# Fitting a nanobody to a bacterial toxin-antitoxin protein

How can a binder cover a surface where oily leucines, methionines and phenylalanines lie among polar glutamines, an asparagine and an aspartate? It must shield the hydrocarbon from water while leaving the polar groups with hydrogen-bond partners. This is the problem posed by a site of helices and strand on a cytotoxic translational repressor of a toxin-antitoxin stability system from Verrucomicrobiota.

Target sequence: MFQLTFSDQSMKALNGLDQLDQLAMMDAFAHLTAESLKNLDGSRLGTVSQKGQRMYRLRAKDYRIYFEVTGSILFARYILAPHSLKDFLVRSHLPLNEDFLEEEEPSFWNYLESLRKE

Starting nanobody: QVQLQESGGGLVQPGGSLRLSCAASGSISPNAIVGWYRQAPGKQRELVAAISSSGLTFYADSVKGRFTISRDNAKNTVYLQMNSLKPEDTAVYYCTAFDVAQAVLYWGQGTQVTVSS

Predicted structure:
Amino acid sequence: MFQLTFSDQSMKALNGLDQLDQLAMMDAFAHLTAESLKNLDGSRLGTVSQKGQRMYRLRAKDYRIYFEVTGSILFARYILAPHSLKDFLVRSHLPLNEDFLEEEEPSFWNYLESLRKE
Amino acid sequence: QVQLQESGGGLVQPGGSLRLSCAASGSISPNAIVGWYRQAPGKQRELVAAISSSGLTFYADSVKGRFTISRDNAKNTVYLQMNSLKPEDTAVYYCTAFDVAQAVLYWGQGTQVTVSS
């Protein structure tokens, strides 16, 4: 089992969800194991990367959780609402299929970083 | 800083009942979502029941109508009443608490529930 930690952005996002969505987040985190991180299921669990940096992406209902793992510590860096991802894809003239974001995409990394400043 | 301790597990015949208790040794945030997971041998752990801070409940389809989760804030304890138990309910049951305000997920040590003739 992982010890969960949260960035300021992800904690604020989590606390802003209704209780059914918070339950969905709890359930998504509760299913993560070292084995699940080795066997990425692109439908629920994937990665994003840039210049040797990598985060996991976890789907919880329509939300996306971007996190890092160090040993047994999981750091949820960003929680992205579904409309925010779609808005980014449209504004950036990118395909609405988010799977390509598992390849290196600097504009998406810059977008994620901007969420920290809000 | 919160420790969860389960009790009430054991061996029971099919059709029987058990009540699991989960006592917190520290102050659980009033915003916490408390729940029960179970894990049978060779299976992934599954959420069985949860209760939110406002009393909203969730149940897995496999236990709806048979299990009831409840919360006693005065005793800092959450209960899982398990009725009409089936052999398929045999598992280790874990109490969990998701303190949303502090963004912390706590786990208990687990209690064995065995349903067999």
């Amino acid at each position: 089992m992982f010890q969960l930690t949260f960035s300021d952005q992800s904690m604020k996002a989590l606390n802003g969800l209704d209780q059914l969505d918070q339950l969905a987040m709890m359930d998504a985190f509760a299913h993560l194991t070292a084995e699940s991180l080795k066997n990425l299921d692109g439908s629920r669990l994937g990665t994003v990367s840039q210049k040797g940096q990598r985060m996991y992406r976890l789907r919880a209902k329509d939300y996306r959780i971007y996190f890092e793992v160090t040993g047994s510590i999981l750091f949820a860096r960003y929680i992205l609402a579904p409309h925010s991802l779609k808005d980014f894809l449209v504004r950036s003239h990118l395909p609405l299929n988010e799977d390509f974001l598992e390849e290196e995409e600097p504009s998406f990394w810059n977008y994620l970083e901007s969420l920290r400043k809000e | 800083q919160v420790q969860l301790q389960e009790s009430g597990g054991g061996l029971v015949q099919p059709g029987g009942s058990l009540r699991l208790s989960c006592a917190a040794s520290g102050s659980i945030s009033p915003n916490a979502i408390v729940g029960w997971y179970r894990q049978a041998p060779g299976k992934q752990r599954e959420l069985v029941a949860a209760i939110s801070s406002s009393g909203l409940t969730f149940y897995a389809d496999s236990v709806k109508g048979r299990f009831t989760i409840s919360r006693d804030n005065a005793k800092n304890t959450v209960y899982l009443q398990m009725n009409s138990l089936k052999p398929e309910d045999t598992a280790v049951y874990y109490c969990t608490a998701f303190d949303v305000a502090q963004a912390v997920l706590y786990w208990g040590q687990g209690t064995q529930v065995t349903v067999s003739s």

All structures and binding effects here are computed, not measured. Numbering runs sequentially along each chain, without an antibody scheme. Edits are always in the binder, and each mutant is compared with the reference, the best design so far.

## Ser52Ala/Thr96Asn/Phe98Asn/Leu105Phe

Are these edits predicted to harm binding? Yes, they are deleterious. In the starting binder, CDR2 residue Ser52 hydrogen-bonds to target Gln19. In CDR3, Thr96 grazes target Met26, while Phe98 and Leu105 cover it along with target Leu14 and Leu4. The mutant has no reliable pose, but a polar asparagine at 98 seems ill suited to that oily patch.

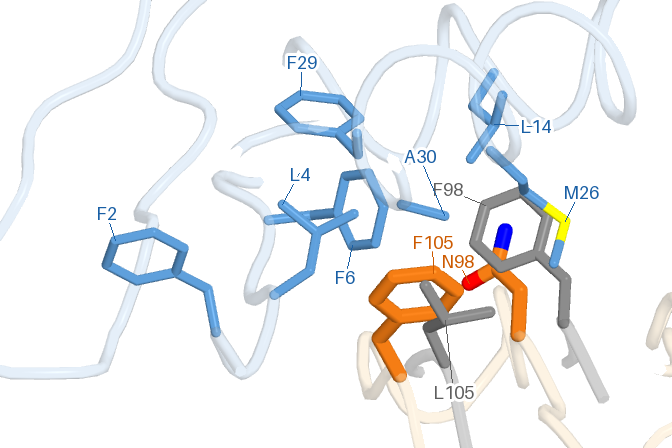
Leu105Phe and Phe98Asn near target Leu4, Leu14 and Met26, with old side chains gray, new ones orange and target residues blue. Each close-up shows one of several predicted models, with close polar atoms joined by dashes; the discussion ignores those that don't recur across predictions.

## Ser52Ala/Val100Pro

True or false: this mutant and the reference are predicted to bind about equally? False; the mutant comes out worse, and its placement is uncertain. Alanine lacks the hydroxyl that bonds to target Gln19, and proline restricts CDR3 where Val100 meets target Leu14, Asn15 and Gln22. Either could be responsible.

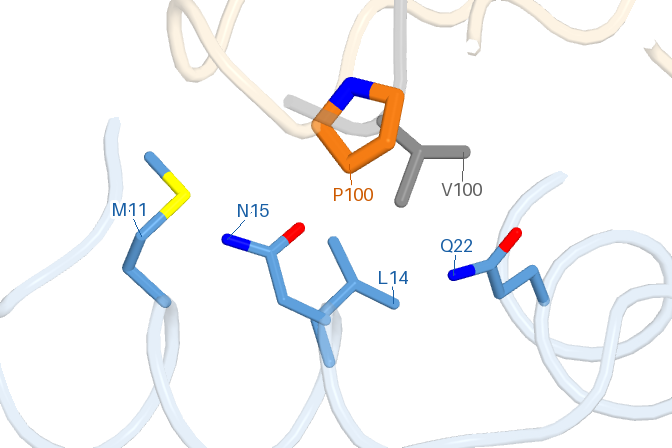
Val100Pro beside target Met11, Leu14, Asn15 and Gln22.

## Ser52Tyr

In which direction does this edit push predicted binding? Upward, and the mutant becomes the reference. Tyrosine still lies against target Gln19 but now hydrogen-bonds to its backbone, and the binder's Val100 gains a backbone bond to target Asn15. These gains apparently outweigh the bonds that binder Ser53 and Ser54 lose to Gln19.

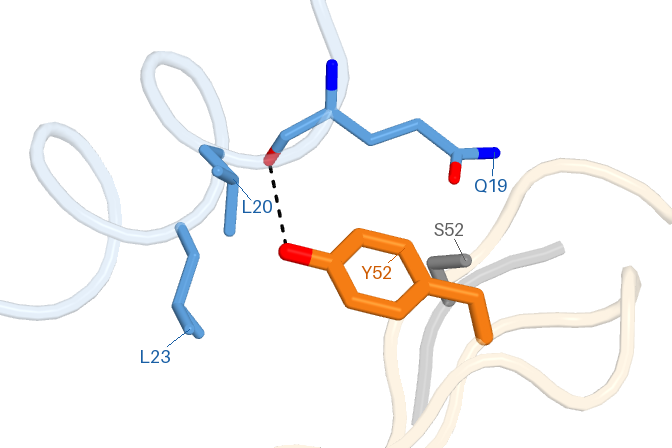
Ser52Tyr beside target Gln19, Leu20 and Leu23.

## Ile33Thr/Phe98Leu/Val100Pro/Ala103Gly

Is the binder expected to bind better with these edits? No, worse. In CDR1, Ile33 rests on target Gln22, Leu23 and Met26, whereas threonine hardly reaches that helix. Gly103 likewise loosens alanine's hold on target Phe6 and Met11. Leu98 adds contacts and Pro100 keeps the bond to target Asn15, so thinner packing at 33 and 103 is a plausible cause.

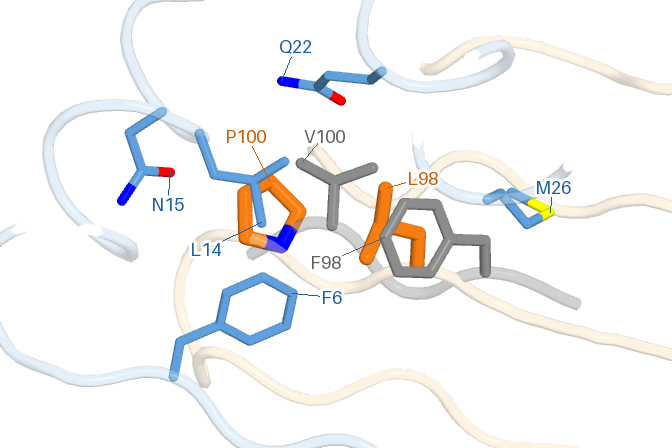
Phe98Leu and Val100Pro among target Phe6, Leu14, Asn15, Gln22 and Met26.

## Phe98Tyr/Leu105Val

Does this pair damage predicted binding? Yes, severely, and no dependable pose emerges. The binder's Phe98 and Leu105 together cover target Leu4, Leu14, Met26 and Phe29. Tyrosine may bring an unpartnered hydroxyl into this hydrophobic patch, and valine may be too short to fill it.

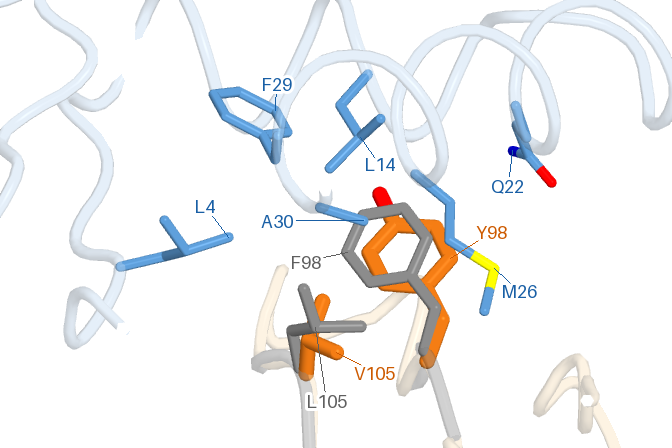
Phe98Tyr and Leu105Val, laid onto the earlier design's pose, near target Leu4, Leu14, Met26 and Phe29.

## Leu56Trp/Phe98Leu/Val100Tyr/Val104Trp

Is it true that this mutant should bind about as well as the reference? No; it is predicted to bind far better, and all four edits are carried forward. Where Leu56 only brushes target Gln19, tryptophan spreads over Gln19, Leu20 and Leu23. Trp104 replaces a valine with no lasting contact and lies on target Gln3, Leu4, Thr5 and Ile73. Leu98 reaches target Phe6, and Tyr100 covers target Met11 and hydrogen-bonds to Gln22.

The pose shifts too, and the binder's Tyr52 also bonds to target Gln22. Broad aromatic faces probably help by burying more surface, but no edit can be credited alone.

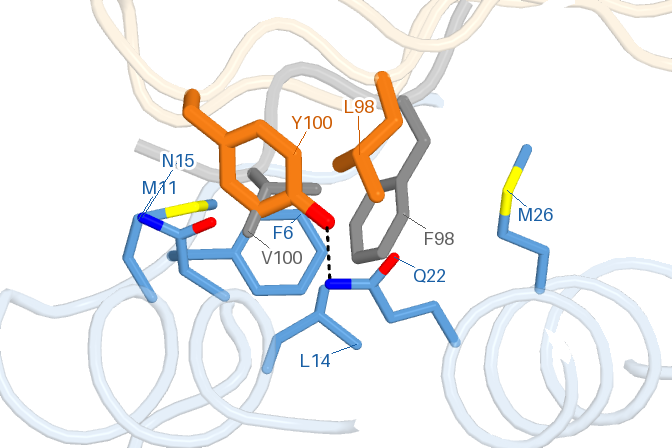
Val100Tyr and Phe98Leu, with the old binder laid onto the new pose, near target Phe6, Met11, Leu14, Gln22 and Met26.

## Trp56Gly/Tyr100Lys/Trp104Ala/Leu105Phe

Which way do these edits move predicted binding? Sharply downward. Gly56 leaves the target's helix uncovered, and Ala104 only skims its strand. Lys100 keeps the bond to target Gln22 but gives up Leu14 and Asn15, while Phe105 trades target Phe6 and Phe29 for Met26. The binder's Tyr52 also loses its hydrogen bonds, so the damage is probably shared.

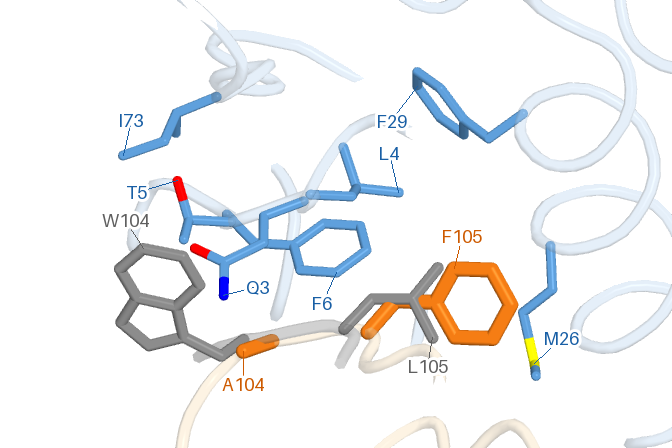
Leu105Phe and Trp104Ala near target Leu4, Thr5, Phe6, Phe29 and Ile73.

## Tyr52Ala

Does alanine here improve modelled binding? No, it makes it worse. It still touches target Gln19 but cannot make tyrosine's hydrogen bonds to the Gln19 backbone and to Gln22. This lone edit suggests that the position needs reach and a polar tip.

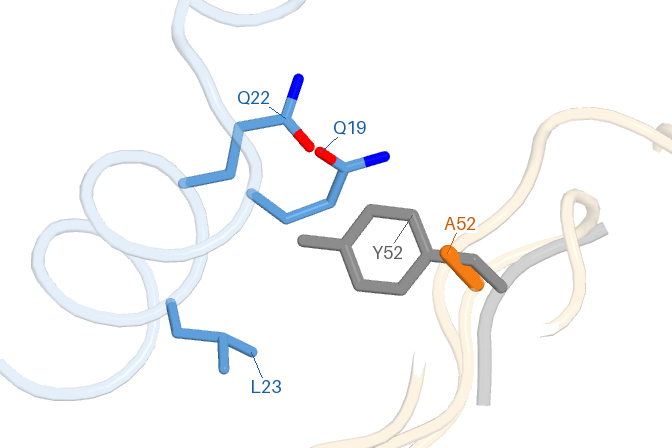
Tyr52Ala beside target Gln19, Gln22 and Leu23.

## Leu105Ile

Is swapping leucine for its isomer deleterious in the prediction? Yes, strongly. Both residues pair backbone to backbone with target Leu4 and pack against Leu4 and Phe6, but isoleucine loses target Phe29. The neighbouring binder residues Ala103 and Trp104 also lose packing. Isoleucine branches closer to the backbone, so shape seems to matter even when size and hydrophobicity match.

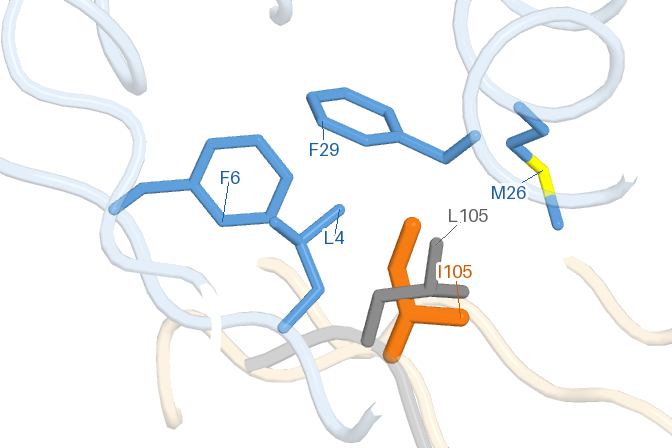
Leu105Ile among target Leu4, Phe6, Met26 and Phe29.

## Tyr52His/Phe58Ile/Tyr100Met/Leu105Ile

Suppose this mutant is said to match the reference in predicted binding: true or false? False; it is far worse. His52 and Met100 lack the tyrosines' bonds to target Gln22, and Ile58 keeps target Leu23 but drops Leu20. Ile105 this time touches target Phe29 but misses Phe6. Since Leu105Ile is costly alone, the effect of the other edits is unclear.

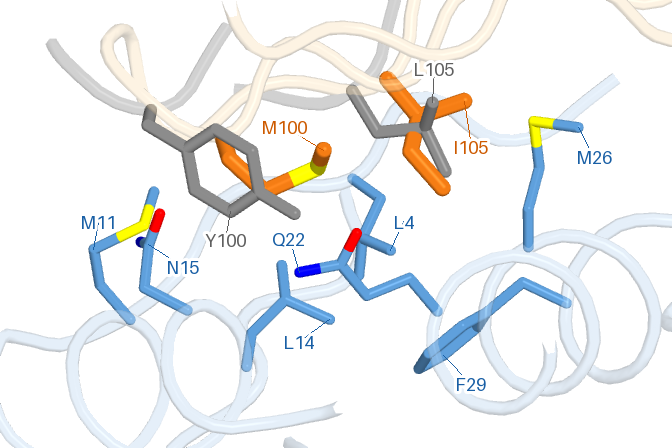
Leu105Ile and Tyr100Met near target Leu4, Leu14, Asn15, Gln22 and Phe29.

## Thr96Ile/Leu98Tyr/Trp104Asn/Leu105Trp

Where do these edits send expected binding? Steeply down. Ile96 makes no stable contact, and Tyr98 meets the same target residues as leucine. Asn104 loses tryptophan's broad hold on the target's strand, while Trp105 gains target Met26 and Ala30 but loses Phe6. The binder's Tyr100 comes away from target Met11 and Leu14, perhaps because the bulkier residues displace the loop.

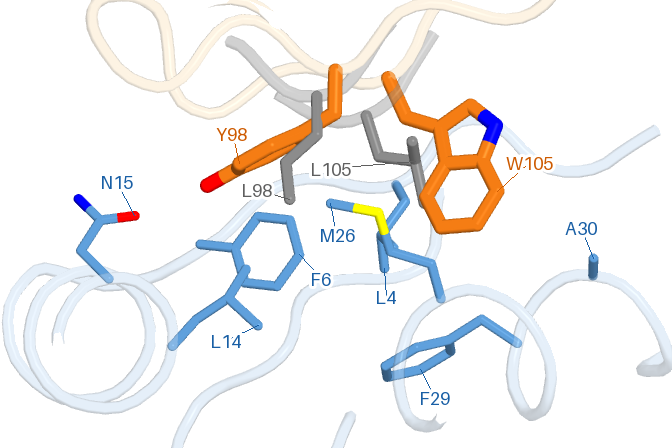
Leu105Trp and Leu98Tyr among target Leu4, Phe6, Leu14, Met26, Phe29 and Ala30.

## Ile33Val/Tyr106Leu

Is binding predicted to be better with this pair? Yes, and the mutant becomes the reference. Val33 draws back from target Gln22, while Leu106 settles against target Gln3, which tyrosine only grazes. The binder's Tyr100 now packs against Gln22, and its Leu105 gains target Met26. Other contacts fade, including that of Trp104 with Gln3, so the contacts give no clear explanation.

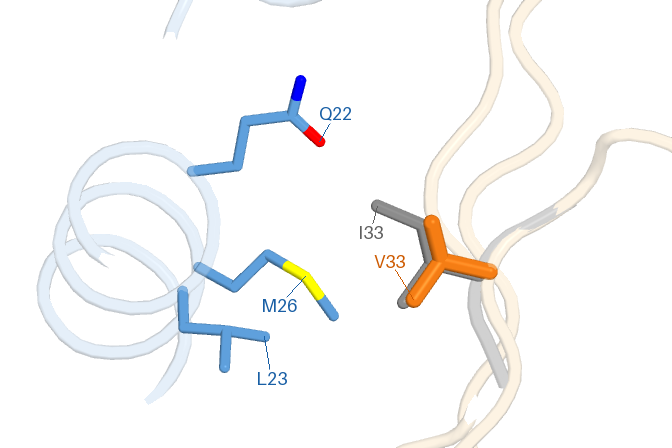
Ile33Val beside target Gln22, Leu23 and Met26.

## Phe58Leu

Does this edit hurt computed binding? No, it is about neutral, and the reference stands. Leucine keeps this CDR2 position on target Leu23 and adds Leu20, which the binder's Trp56 releases. The exchange may simply balance out.

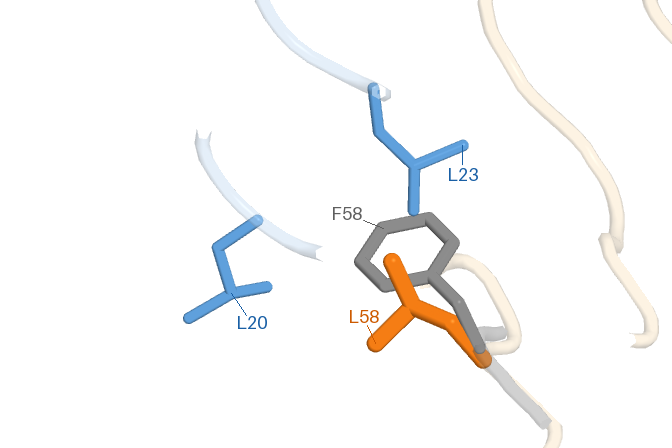
Phe58Leu beside target Leu20 and Leu23.

## Ala50Arg/Thr96Ile/Asp99Ile/Leu106His

Would it be true to call this mutant the reference's equal in predicted binding? No; it is far worse and cannot be placed with confidence. The binder's Ala50, Thr96 and Asp99 only skim target Leu23, Met26 and Met11 respectively, while Leu106 rests on target Gln3. A long, charged arginine may not fit beside Leu23, but the cause remains open.

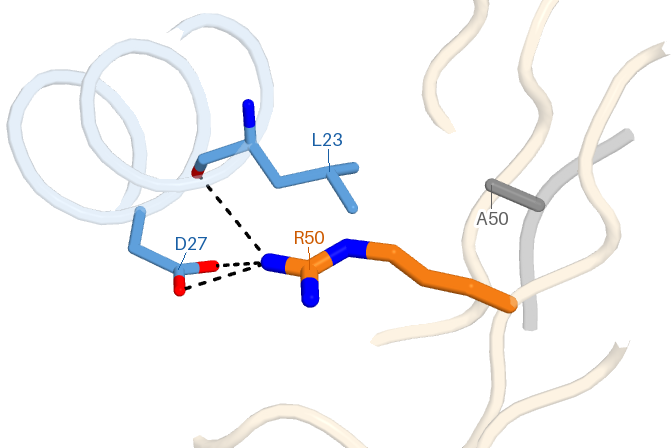
Ala50Arg near target Leu23 and Asp27.

## Phe58Met

In which direction does methionine move predicted binding? Neither way to speak of, so phenylalanine stays. Like leucine, methionine lies against target Leu20 and Leu23. A hydrophobic side chain appears sufficient here, with or without a ring.

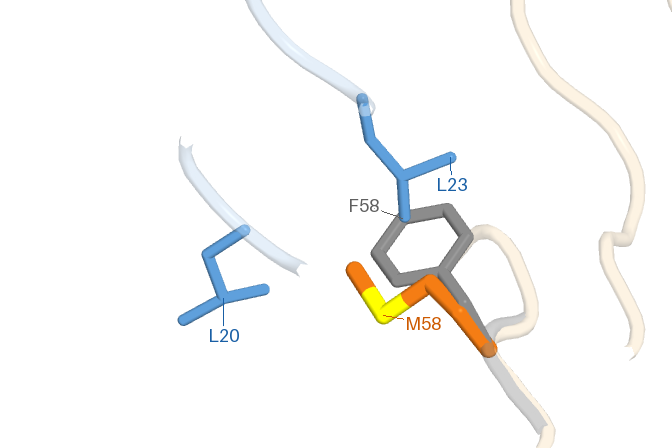
Phe58Met beside target Leu20 and Leu23.

## Tyr52Phe/Leu105Ser

Should the binder hold the target better with these edits? No, the prediction is far worse. Phe52 packs against target Gln19 and Leu23 but has no hydroxyl for hydrogen bonding. Ser105 loses the backbone pairing with target Leu4 and all of leucine's hydrophobic packing, and the pose shifts. Both positions are sensitive when edited alone, so both may contribute.

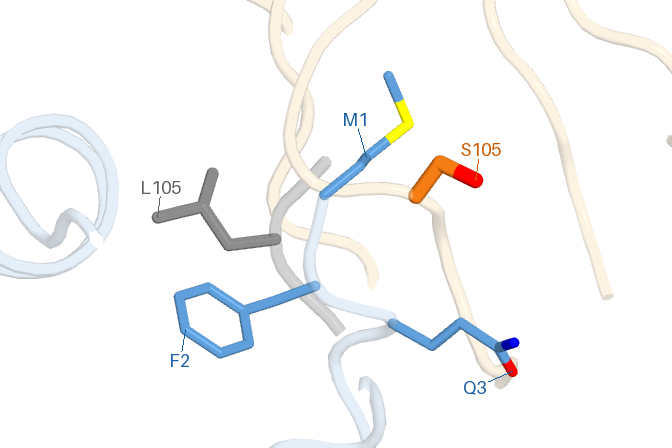
Leu105Ser, with the old binder laid onto the new pose, near target Met1, Phe2 and Gln3.

## The resulting design

The best design carries Ile33Val/Ser52Tyr/Leu56Trp/Phe98Leu/Val100Tyr/Val104Trp/Tyr106Leu. It is predicted to bind far better than the start, with a confidently modelled interface.

Final sequence: QVQLQESGGGLVQPGGSLRLSCAASGSISPNAVVGWYRQAPGKQRELVAAIYSSGWTFYADSVKGRFTISRDNAKNTVYLQMNSLKPEDTAVYYCTALDYAQAWLLWGQGTQVTVSS

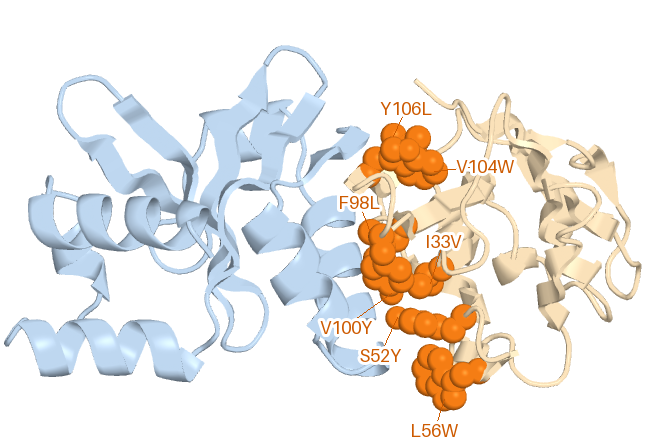
The final complex, with the target pale blue, the binder pale orange and side chains that differ from the start as orange spheres.

## What does this target want from a binder?

The predictions favor a closely fitted hydrophobic centre. Binder Leu98 and Leu105 cover target Leu4, Phe6, Leu14, Met26 and Phe29, while the backbone at 103 and 105 pairs with the target's strand. Framework residues Tyr37, Arg45 and Trp107, never edited, cover target Met1, Asp27 and Ala30.

Around that centre, they favor tyrosine at binder position 52, bonding to target Gln19 and Gln22. Tyr100 and the tryptophans at 56 and 104 are supported only as a group with Leu98, and Trp104 is not a firm contact in the final model. Val33 and Leu106 are supported as a pair. Position 58 accepts phenylalanine, leucine or methionine.

The predictions argue against trimming Tyr52 to alanine, stripping away the large aromatics together, or putting polar groups at 98. Above all, they favor keeping Leu105: every mutant that replaces it fares worse, even when isoleucine is the only change.